The target is a DNA modification methylase from Paenibacillus.

Target sequence: MNITYGDIIQLGRHRLVCGDSTITEDIDKLMEGRKADMCFTDPPYTAFGSSTGLKNVVDTKMIEPFLRATLSNLKDAVKEFGHLYITCDYRTYHAWRNWADKIYLPLKNIIVWVKAEGGGFGSNYTNCHEFIMFYHREPDANKIASHARRNGIKTILGKGNVWRFNKVCRKLSEKLHNAEKPLQMVVGAIQNSSEPGDVVIDFFGGSGTTLIACEQTDRTCYMMEIDPDYCQTIIERWEKETGGKARIISR

Starting nanobody, numbered sequentially: QVQLVETGGGLVQAGGSLRLSCAASGRAFNLYTMAWFRQAPGTEREFVALIFRRGKTDYADSVKGRFVISRDNDKNMAYLQMNSLKSEDTAIYYCGALVVLRDPYTGRAYFASYWGQGTQVTVSS

Co-folded model of the target and the binder:
Amino acid sequence: MNITYGDIIQLGRHRLVCGDSTITEDIDKLMEGRKADMCFTDPPYTAFGSSTGLKNVVDTKMIEPFLRATLSNLKDAVKEFGHLYITCDYRTYHAWRNWADKIYLPLKNIIVWVKAEGGGFGSNYTNCHEFIMFYHREPDANKIASHARRNGIKTILGKGNVWRFNKVCRKLSEKLHNAEKPLQMVVGAIQNSSEPGDVVIDFFGGSGTTLIACEQTDRTCYMMEIDPDYCQTIIERWEKETGGKARIISR
Amino acid sequence: QVQLVETGGGLVQAGGSLRLSCAASGRAFNLYTMAWFRQAPGTEREFVALIFRRGKTDYADSVKGRFVISRDNDKNMAYLQMNSLKSEDTAIYYCGALVVLRDPYTGRAYFASYWGQGTQVTVSS
Repeated sequence: MNITYGDIIQLGRHRLVCGDSTITEDIDKLMEGRKADMCFTDPPYTAFGSSTGLKNVVDTKMIEPFLRATLSNLKDAVKEFGHLYITCDYRTYHAWRNWADKIYLPLKNIIVWVKAEGGGFGSNYTNCHEFIMFYHREPDANKIASHARRNGIKTILGKGNVWRFNKVCRKLSEKLHNAEKPLQMVVGAIQNSSEPGDVVIDFFGGSGTTLIACEQTDRTCYMMEIDPDYCQTIIERWEKETGGKARIISR
Repeated sequence: QVQLVETGGGLVQAGGSLRLSCAASGRAFNLYTMAWFRQAPGTEREFVALIFRRGKTDYADSVKGRFVISRDNDKNMAYLQMNSLKSEDTAIYYCGALVVLRDPYTGRAYFASYWGQGTQVTVSS
């Protein structure tokens, strides 16, 4: 299947757009006027450089407009009272947090994903964790009544914010890139923050872990991925998982 | 690899106008956010303007209303029209590009940026 930018793909009940999370028109193509019940997404980090051979010291002033557009689009795509799970590392946390505060997207927790194996080499200390920022999509402040906010927001009782999941090792011969985050971690977040039949968004689809988690839990995933090759990877993964056939429904 | 080449710099009198061009090589220019930064002697590089892929723009307060950023995706070009130039606009102007890439080993998304070599703009009184 030849995927190009702008393509809309139907994967059973799920929807994939090859598009850009900073572009409102691409979000509109994905969402078709709907709002998601929750978000789980893994946006870009600052590059480490060494594994790709690229020197990618990124000026923070170039990143901020991207983060602002993306975070604003994520907030607008999620229903009031919905939960947003956004991964980050320590290098990008401040930029996400600063803009979230300005647009009144309250950070309610930082979940620490502890990789059960010893982590990779880090600066002086072995890297053993990543962050998942946990946000509530609250109504605008001038519309908030205390009891209405409490009644509309799902609570997560008896769950800690330290999540221990092994890093998924992939064989060198495999082309799937699902080592980014464990499937069962994403399944857990989706089950905590949504009900069967609910809509989950992910604007940085990658290898499609959020979509597969939605497939396994009877949720509907609306996913965006800008890279056509990763869009093809998502399609292949879903077809292998379900035996179904993905279909381009618009160009 | 993306290469960026700025042209159009030079000497101009205060109140005058100048248009900078940035030619981008490589495929997929339509995926980049394009920006202009500048650096005067003894200062840090500062943001001037940026334009998203589909044309939304942002400007530094010091140039808003005087400078206009634009792009031509068919020609792989970004432009900075500078009007009502002042002596404090004297600087080396750099074209920059921002793209999101994926690490081929981990699949993780990361930011990459590319810079041109810069072009000198000098505003005389």

All structures and outcomes here are computed predictions, not measurements.

## Trial 1

Q: Binder Arg54 touches target Ile23 and salt-bridges Asp26, Phe111 nestles among target Pro44, Ile63, Phe66 and Leu67, and Ser113 hydrogen-bonds to target Val57's backbone. How does Arg54→Leu + Phe111→Leu + Ser113→Thr fare?

A: It ranks lower, so the starting design remains the incumbent. Leu54 has no lasting contact, Leu111 loses target Leu67, and Thr113 meets target Met62. The lost polar interactions may contribute.

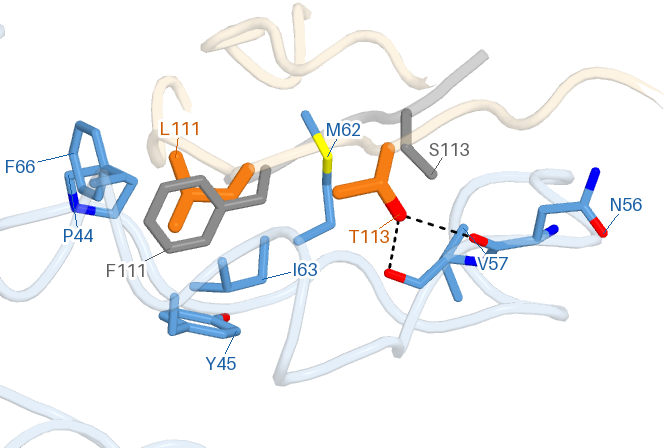
Phe111→Leu and Ser113→Thr near target Pro44, Met62 and Phe66, with old side chains gray, new ones orange and target residues blue. Here and below, any dashes link polar atoms that lie close in one sampled model; some don't hold up in repeat predictions, and the text doesn't count them.

## Trial 2

Q: Binder Leu98 rests against target Met62, and Gly107 grazes target Tyr230. What follows from Leu98→Asn + Gly107→Ser?

A: The design ranks far worse, with no reliable placement on the target. Asparagine may suit the greasy methionine poorly, or the loop may need glycine's flexibility.

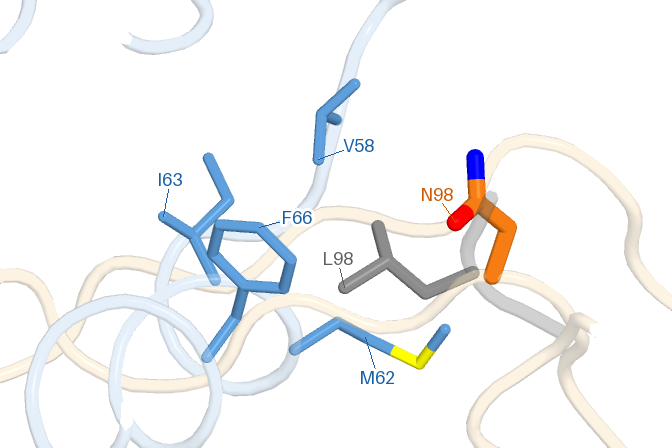
Leu98→Asn overlaid on the incumbent's pose, near target Met62 and Phe66.

## Trial 3

Q: Binder Arg54 pairs with target Asp26, and Phe111 occupies the target's Pro44/Phe66 patch. What about Arg54→Leu + Phe111→Leu alone?

A: This ranks lower too, so the setback does not require Thr113. Leu54 touches target Ile23 but cannot form a salt bridge, while Leu111 loses target Ile63 and Leu67. Removing a positive charge beside an acidic surface is a plausible cost.

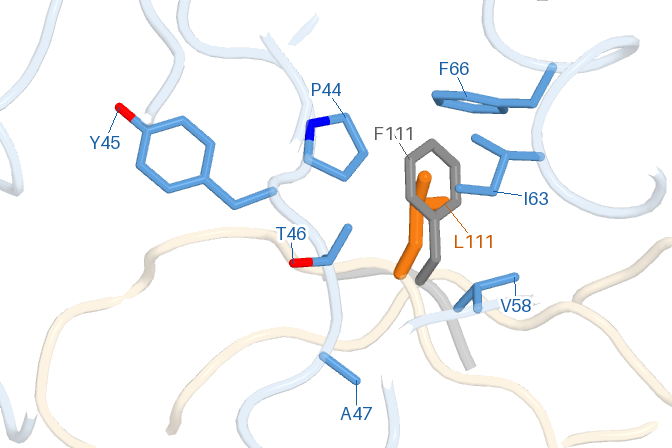
Phe111→Leu beside target Pro44, Ile63 and Phe66.

## Trial 4

Q: Binder Arg54 and Phe111 hold those same contacts, while Leu101 in CDR3 has no consistent partner. Where does Arg54→Lys + Leu101→Ala + Phe111→Leu land?

A: It ranks higher, and all three mutations enter the incumbent. Lys54 salt-bridges target Glu25, Leu111 retains target Pro44 and Phe66, and Ala101 stays unengaged. In CDR1, binder Tyr32 gains target Asp20 and Phe66. Keeping the positive charge may explain the contrast with trial 3, though Ala101 could also contribute.

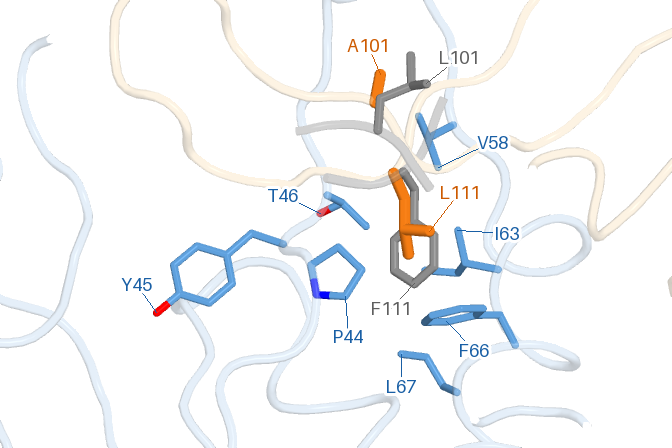
Phe111→Leu and Leu101→Ala, with target Pro44, Thr46 and Phe66.

## Trial 5

Q: Binder Thr33 in CDR1 hydrogen-bonds to target Met62's backbone, and Val100 in CDR3 contacts target Pro44 and Phe66. What does Thr33→Ile + Val100→Thr do?

A: The pair ranks better and is carried forward. Ile33 lies across target Met62, Pro65 and Phe66, while Thr100 only brushes target Pro44. Broader nonpolar coverage of this helix may outweigh the lost hydrogen bond, but neither mutation is tested alone.

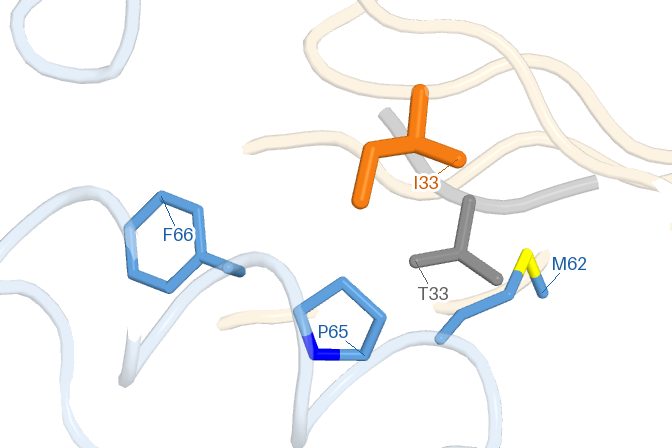
Thr33→Ile beside target Met62, Pro65 and Phe66.

## Trial 6

Q: Binder Asp58 lacks a stable contact, Tyr105 skims target Leu176 and Asn178, and Ser113 skims target Val57 through Asp59 and Met62. How does Asp58→Glu + Tyr105→Val + Ser113→Pro compare?

A: It ranks much lower. Glu58 salt-bridges target Arg68 and Pro113 meets target Asp59 and Met62, but the nanobody shifts, and its Arg27 and Phe29 lose target Asp227. Proline's constrained backbone may distort CDR3.

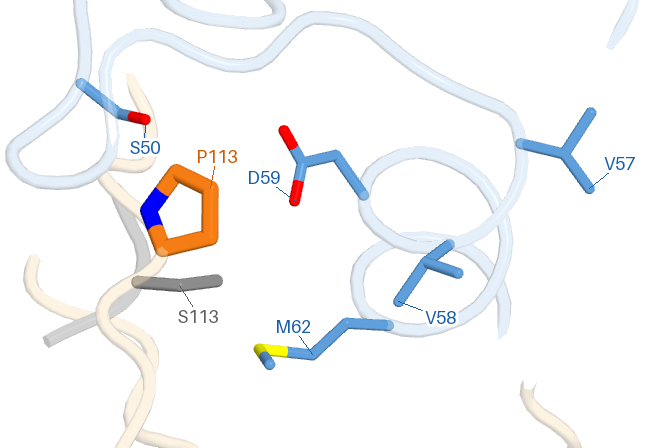
Ser113→Pro near target Val57, Asp59 and Met62.

## Trial 7

Q: With binder Asp58 unengaged and Ser113 lightly touching the target around Asp59, what happens with just Asp58→Glu + Ser113→Pro?

A: Again the design ranks far lower. The bridge to target Arg68 returns, as do the shift and the CDR1 losses. Keeping binder Tyr105 is therefore no rescue.

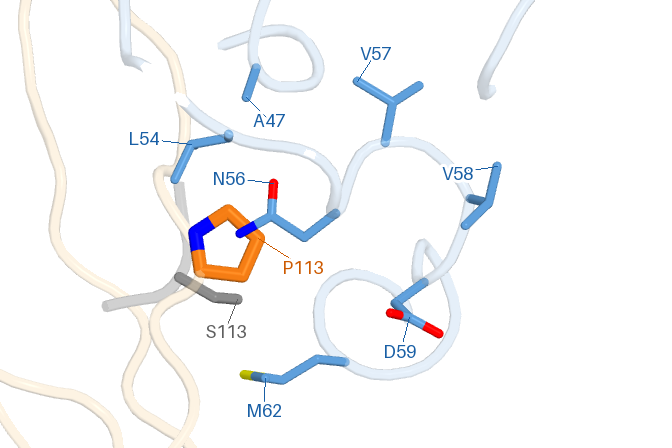
Ser113→Pro near target Leu54 and Met62.

## Trial 8

Q: Binder Asn30 grazes target Ile226, and Ser113 has the same light contacts. How does Asn30→Ser + Ser113→Pro fare?

A: It ranks far worse. Ser30 has no lasting partner, Pro113 contacts target Asp59 and Met62, and CDR1 again loses target Asp227 and Pro228. Proline, shared by all three shifted designs, is the likeliest cause.

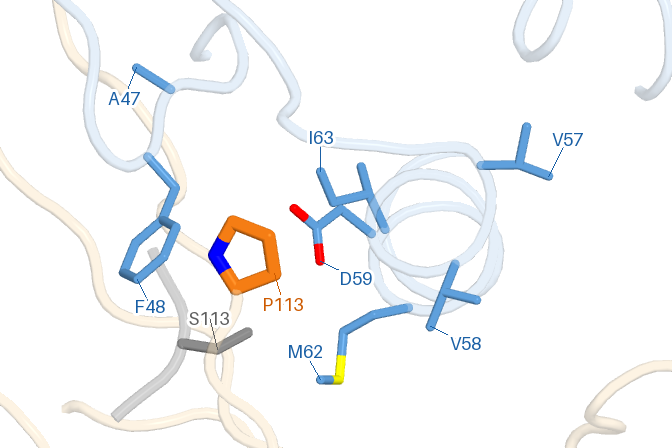
Ser113→Pro beside target Asp59, Met62 and Ile63.

## Trial 9

Q: Binder Thr106 makes backbone hydrogen bonds with target Asn178 and Ala179, Leu111 contacts target Pro44 and Phe66, and Ser113 brushes target Met62. What comes of Thr106→Ser + Leu111→Gln + Ser113→Met?

A: The result ranks far below the incumbent. Ser106 loses those bonds, Gln111 places a polar amide in the nonpolar patch, and Met113 leans on target Asp59 and Met62. A loosened loop and the cost of burying an amide could both matter.

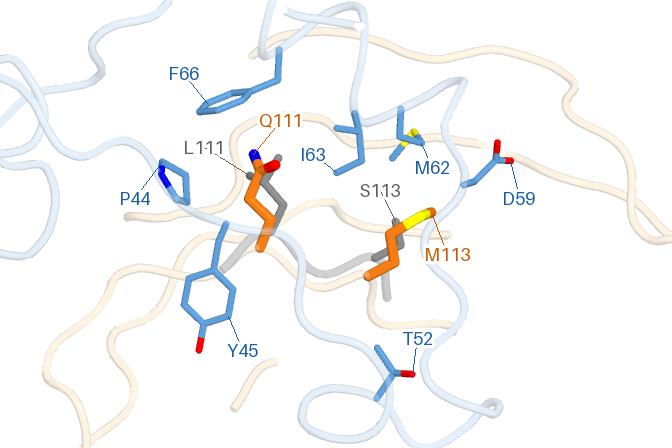
Leu111→Gln and Ser113→Met near target Pro44, Met62 and Phe66.

## Trial 10

Q: Binder Arg53 bonds with target Tyr5 and Asp20, Lys54 touches target Ile23 and Glu25, and Ala109 contacts target Pro44 and Tyr45's backbone. Where does Arg53→Tyr + Lys54→Ile + Ala109→Phe rank?

A: Much lower. Tyr53 and Ile54 keep only target Ile23, while Phe109 trades its predecessor's contacts for target Asp227 and Tyr230. Lost CDR2 charges and excess bulk at 109 are both plausible causes.

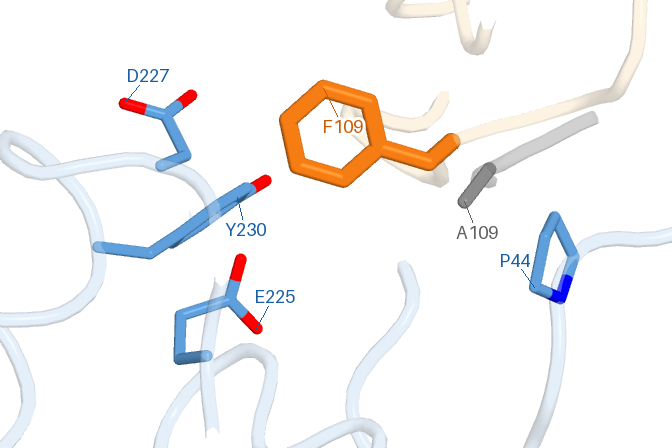
Ala109→Phe with target Pro44, Asp227 and Tyr230.

## Trial 11

Q: Binder Leu31 has no regular partner, Tyr32 touches target Asp20, Thr22, Phe66 and Ile226, and Arg102 salt-bridges target Glu225. What about Leu31→Asn + Tyr32→Asp + Arg102→Phe?

A: This combination ranks far worse. Asn31 and Asp32 make no sustained contact, and Phe102 touches target Asp227 and Tyr230 without the salt bridge. Losing the tyrosine ring and becoming more negative probably suit this acidic region poorly.

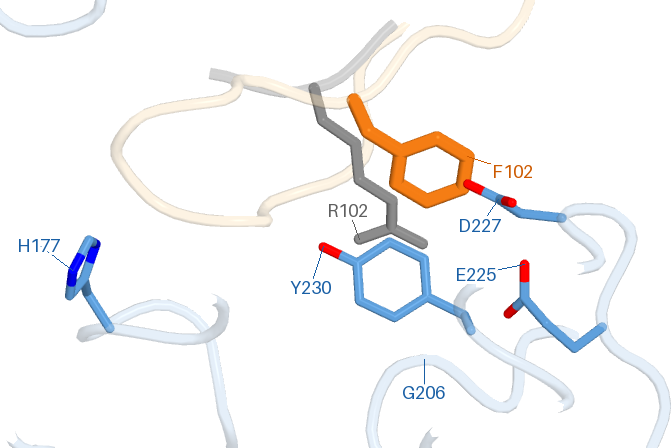
Arg102→Phe near target Glu225, Asp227 and Tyr230.

## Trial 12

Q: Binder Ile33 and Leu98 both contact target Met62 and Phe66, and Tyr110 rests on target Phe48. How does Ile33→Phe + Leu98→Glu + Tyr110→Ile compare?

A: It ranks lower. Phe33 and Glu98 both lose target Phe66, Ile110 moves to target Tyr45 and Ala47, and binder Thr106 loses its backbone bonds. The helix may prefer branched aliphatic partners to a ring or a charge.

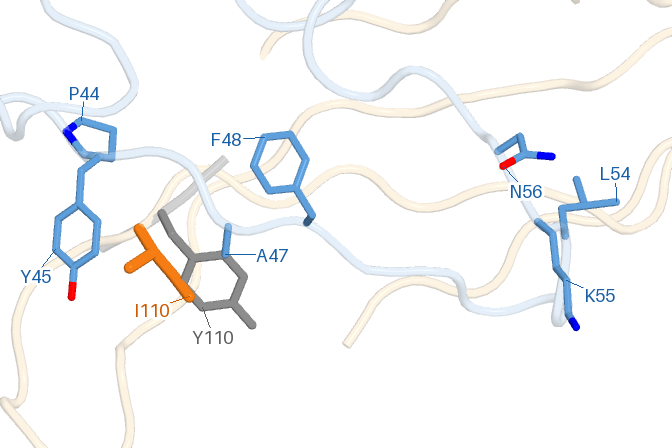
Tyr110→Ile beside target Tyr45, Ala47 and Phe48.

## Trial 13

Q: Binder Ala35 contacts target Met62, Thr100 brushes target Pro44, and Ala112 skims target Asn56 and Val58. What does Ala35→Lys + Thr100→Leu + Ala112→Pro do?

A: The design ranks much worse. Leu100 reaches target Pro44, Phe66, Phe204 and Ile226, but Lys35 hardly meets target Met62, Pro112 disengages, and the nanobody shifts, losing CDR1 contacts. Added bulk, charge or backbone rigidity could be responsible.

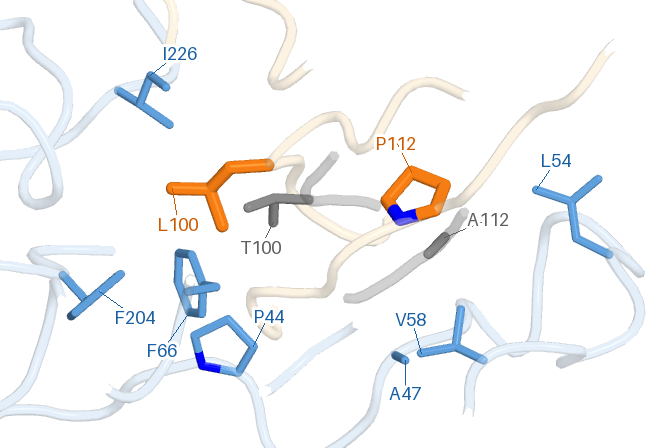
Thr100→Leu and Ala112→Pro with target Pro44, Val58, Phe66 and Phe204.

## Trial 14

Q: Binder Lys54 touches target Ile23 and Glu25, Thr100 grazes target Pro44, and Leu111 contacts target Pro44 and Phe66. What happens when Lys54→Arg + Thr100→Val + Leu111→Phe restores the starting residues?

A: It ranks worse. Val100 regains target Phe66 and Phe111 regains target Ile63 and Leu67, yet binder Ile33 loses target Phe66 and Ala35 loses target Met62. The restored residues may compete with CDR1 for the helix.

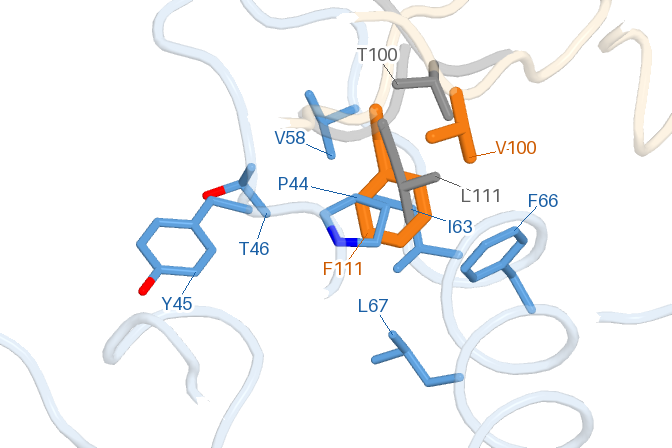
Leu111→Phe and Thr100→Val near target Pro44, Ile63, Phe66 and Leu67.

## Trial 15

Q: Binder Arg53 hydrogen-bonds to target Tyr5 and salt-bridges Asp20, while Gly96 just reaches target Met62. How does Arg53→Glu + Gly96→Ser fare?

A: It ranks far lower. Glu53 puts a negative charge beside target Asp20, while Ser96 still only grazes target Met62. Repulsion replacing attraction is the likely explanation, though serine's effect is not separated.

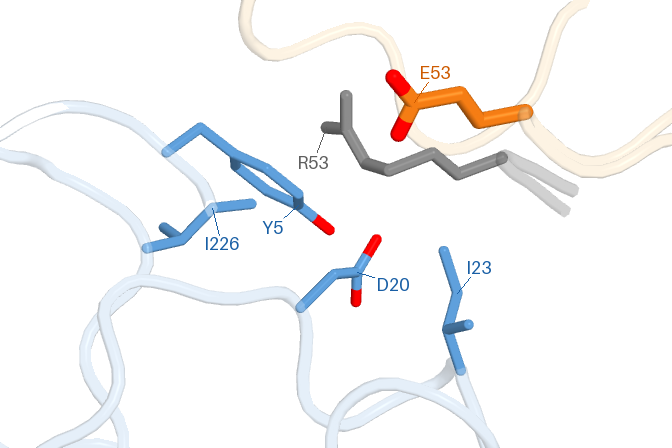
Arg53→Glu near target Tyr5, Asp20 and Ile23.

## What the predictions favor

The best design, from trial 5, ranks far higher than the start and carries Thr33→Ile + Arg54→Lys + Val100→Thr + Leu101→Ala + Phe111→Leu.

Final sequence: QVQLVETGGGLVQAGGSLRLSCAASGRAFNLYIMAWFRQAPGTEREFVALIFRKGKTDYADSVKGRFVISRDNDKNMAYLQMNSLKSEDTAIYYCGALVTARDPYTGRAYLASYWGQGTQVTVSS

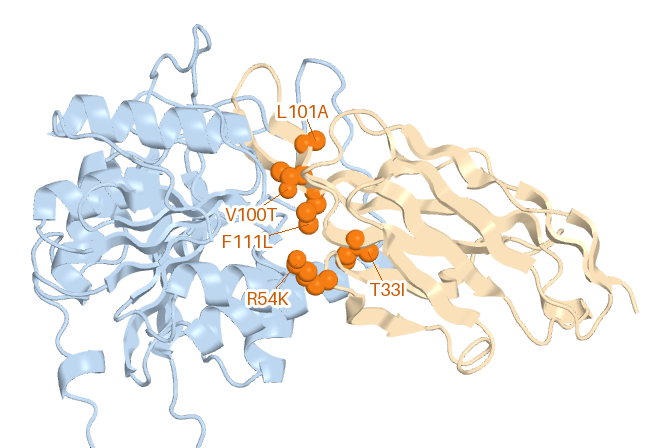
The final complex, with the target pale blue, the binder pale orange and mutated side chains as orange spheres.

Because mutations come in groups, individual preferences are inferred. The predictions favor nonpolar coverage of target Met62, Pro65, Phe66 and Pro44: aliphatic side chains at binder positions 33, 98 and 111, supported by aromatic Tyr32, Phe37, Phe52 and Trp115.

Around this core, they favor positive binder residues facing target acids: Arg27 with Asp227, Arg53 with Asp20, Lys54 near Glu25, Arg102 with Glu225, and Arg108 with Asp42 and Glu130. Backbone hydrogen bonds from binder Thr106, Ala109 and Leu111 appear to steady CDR3, with small side chains seemingly preferred at 35 and 109.

They disfavor proline at binder position 113, polar replacements at 98 or 111, loss of the positive charges, and local gains in contact that pull CDR1 away from the target.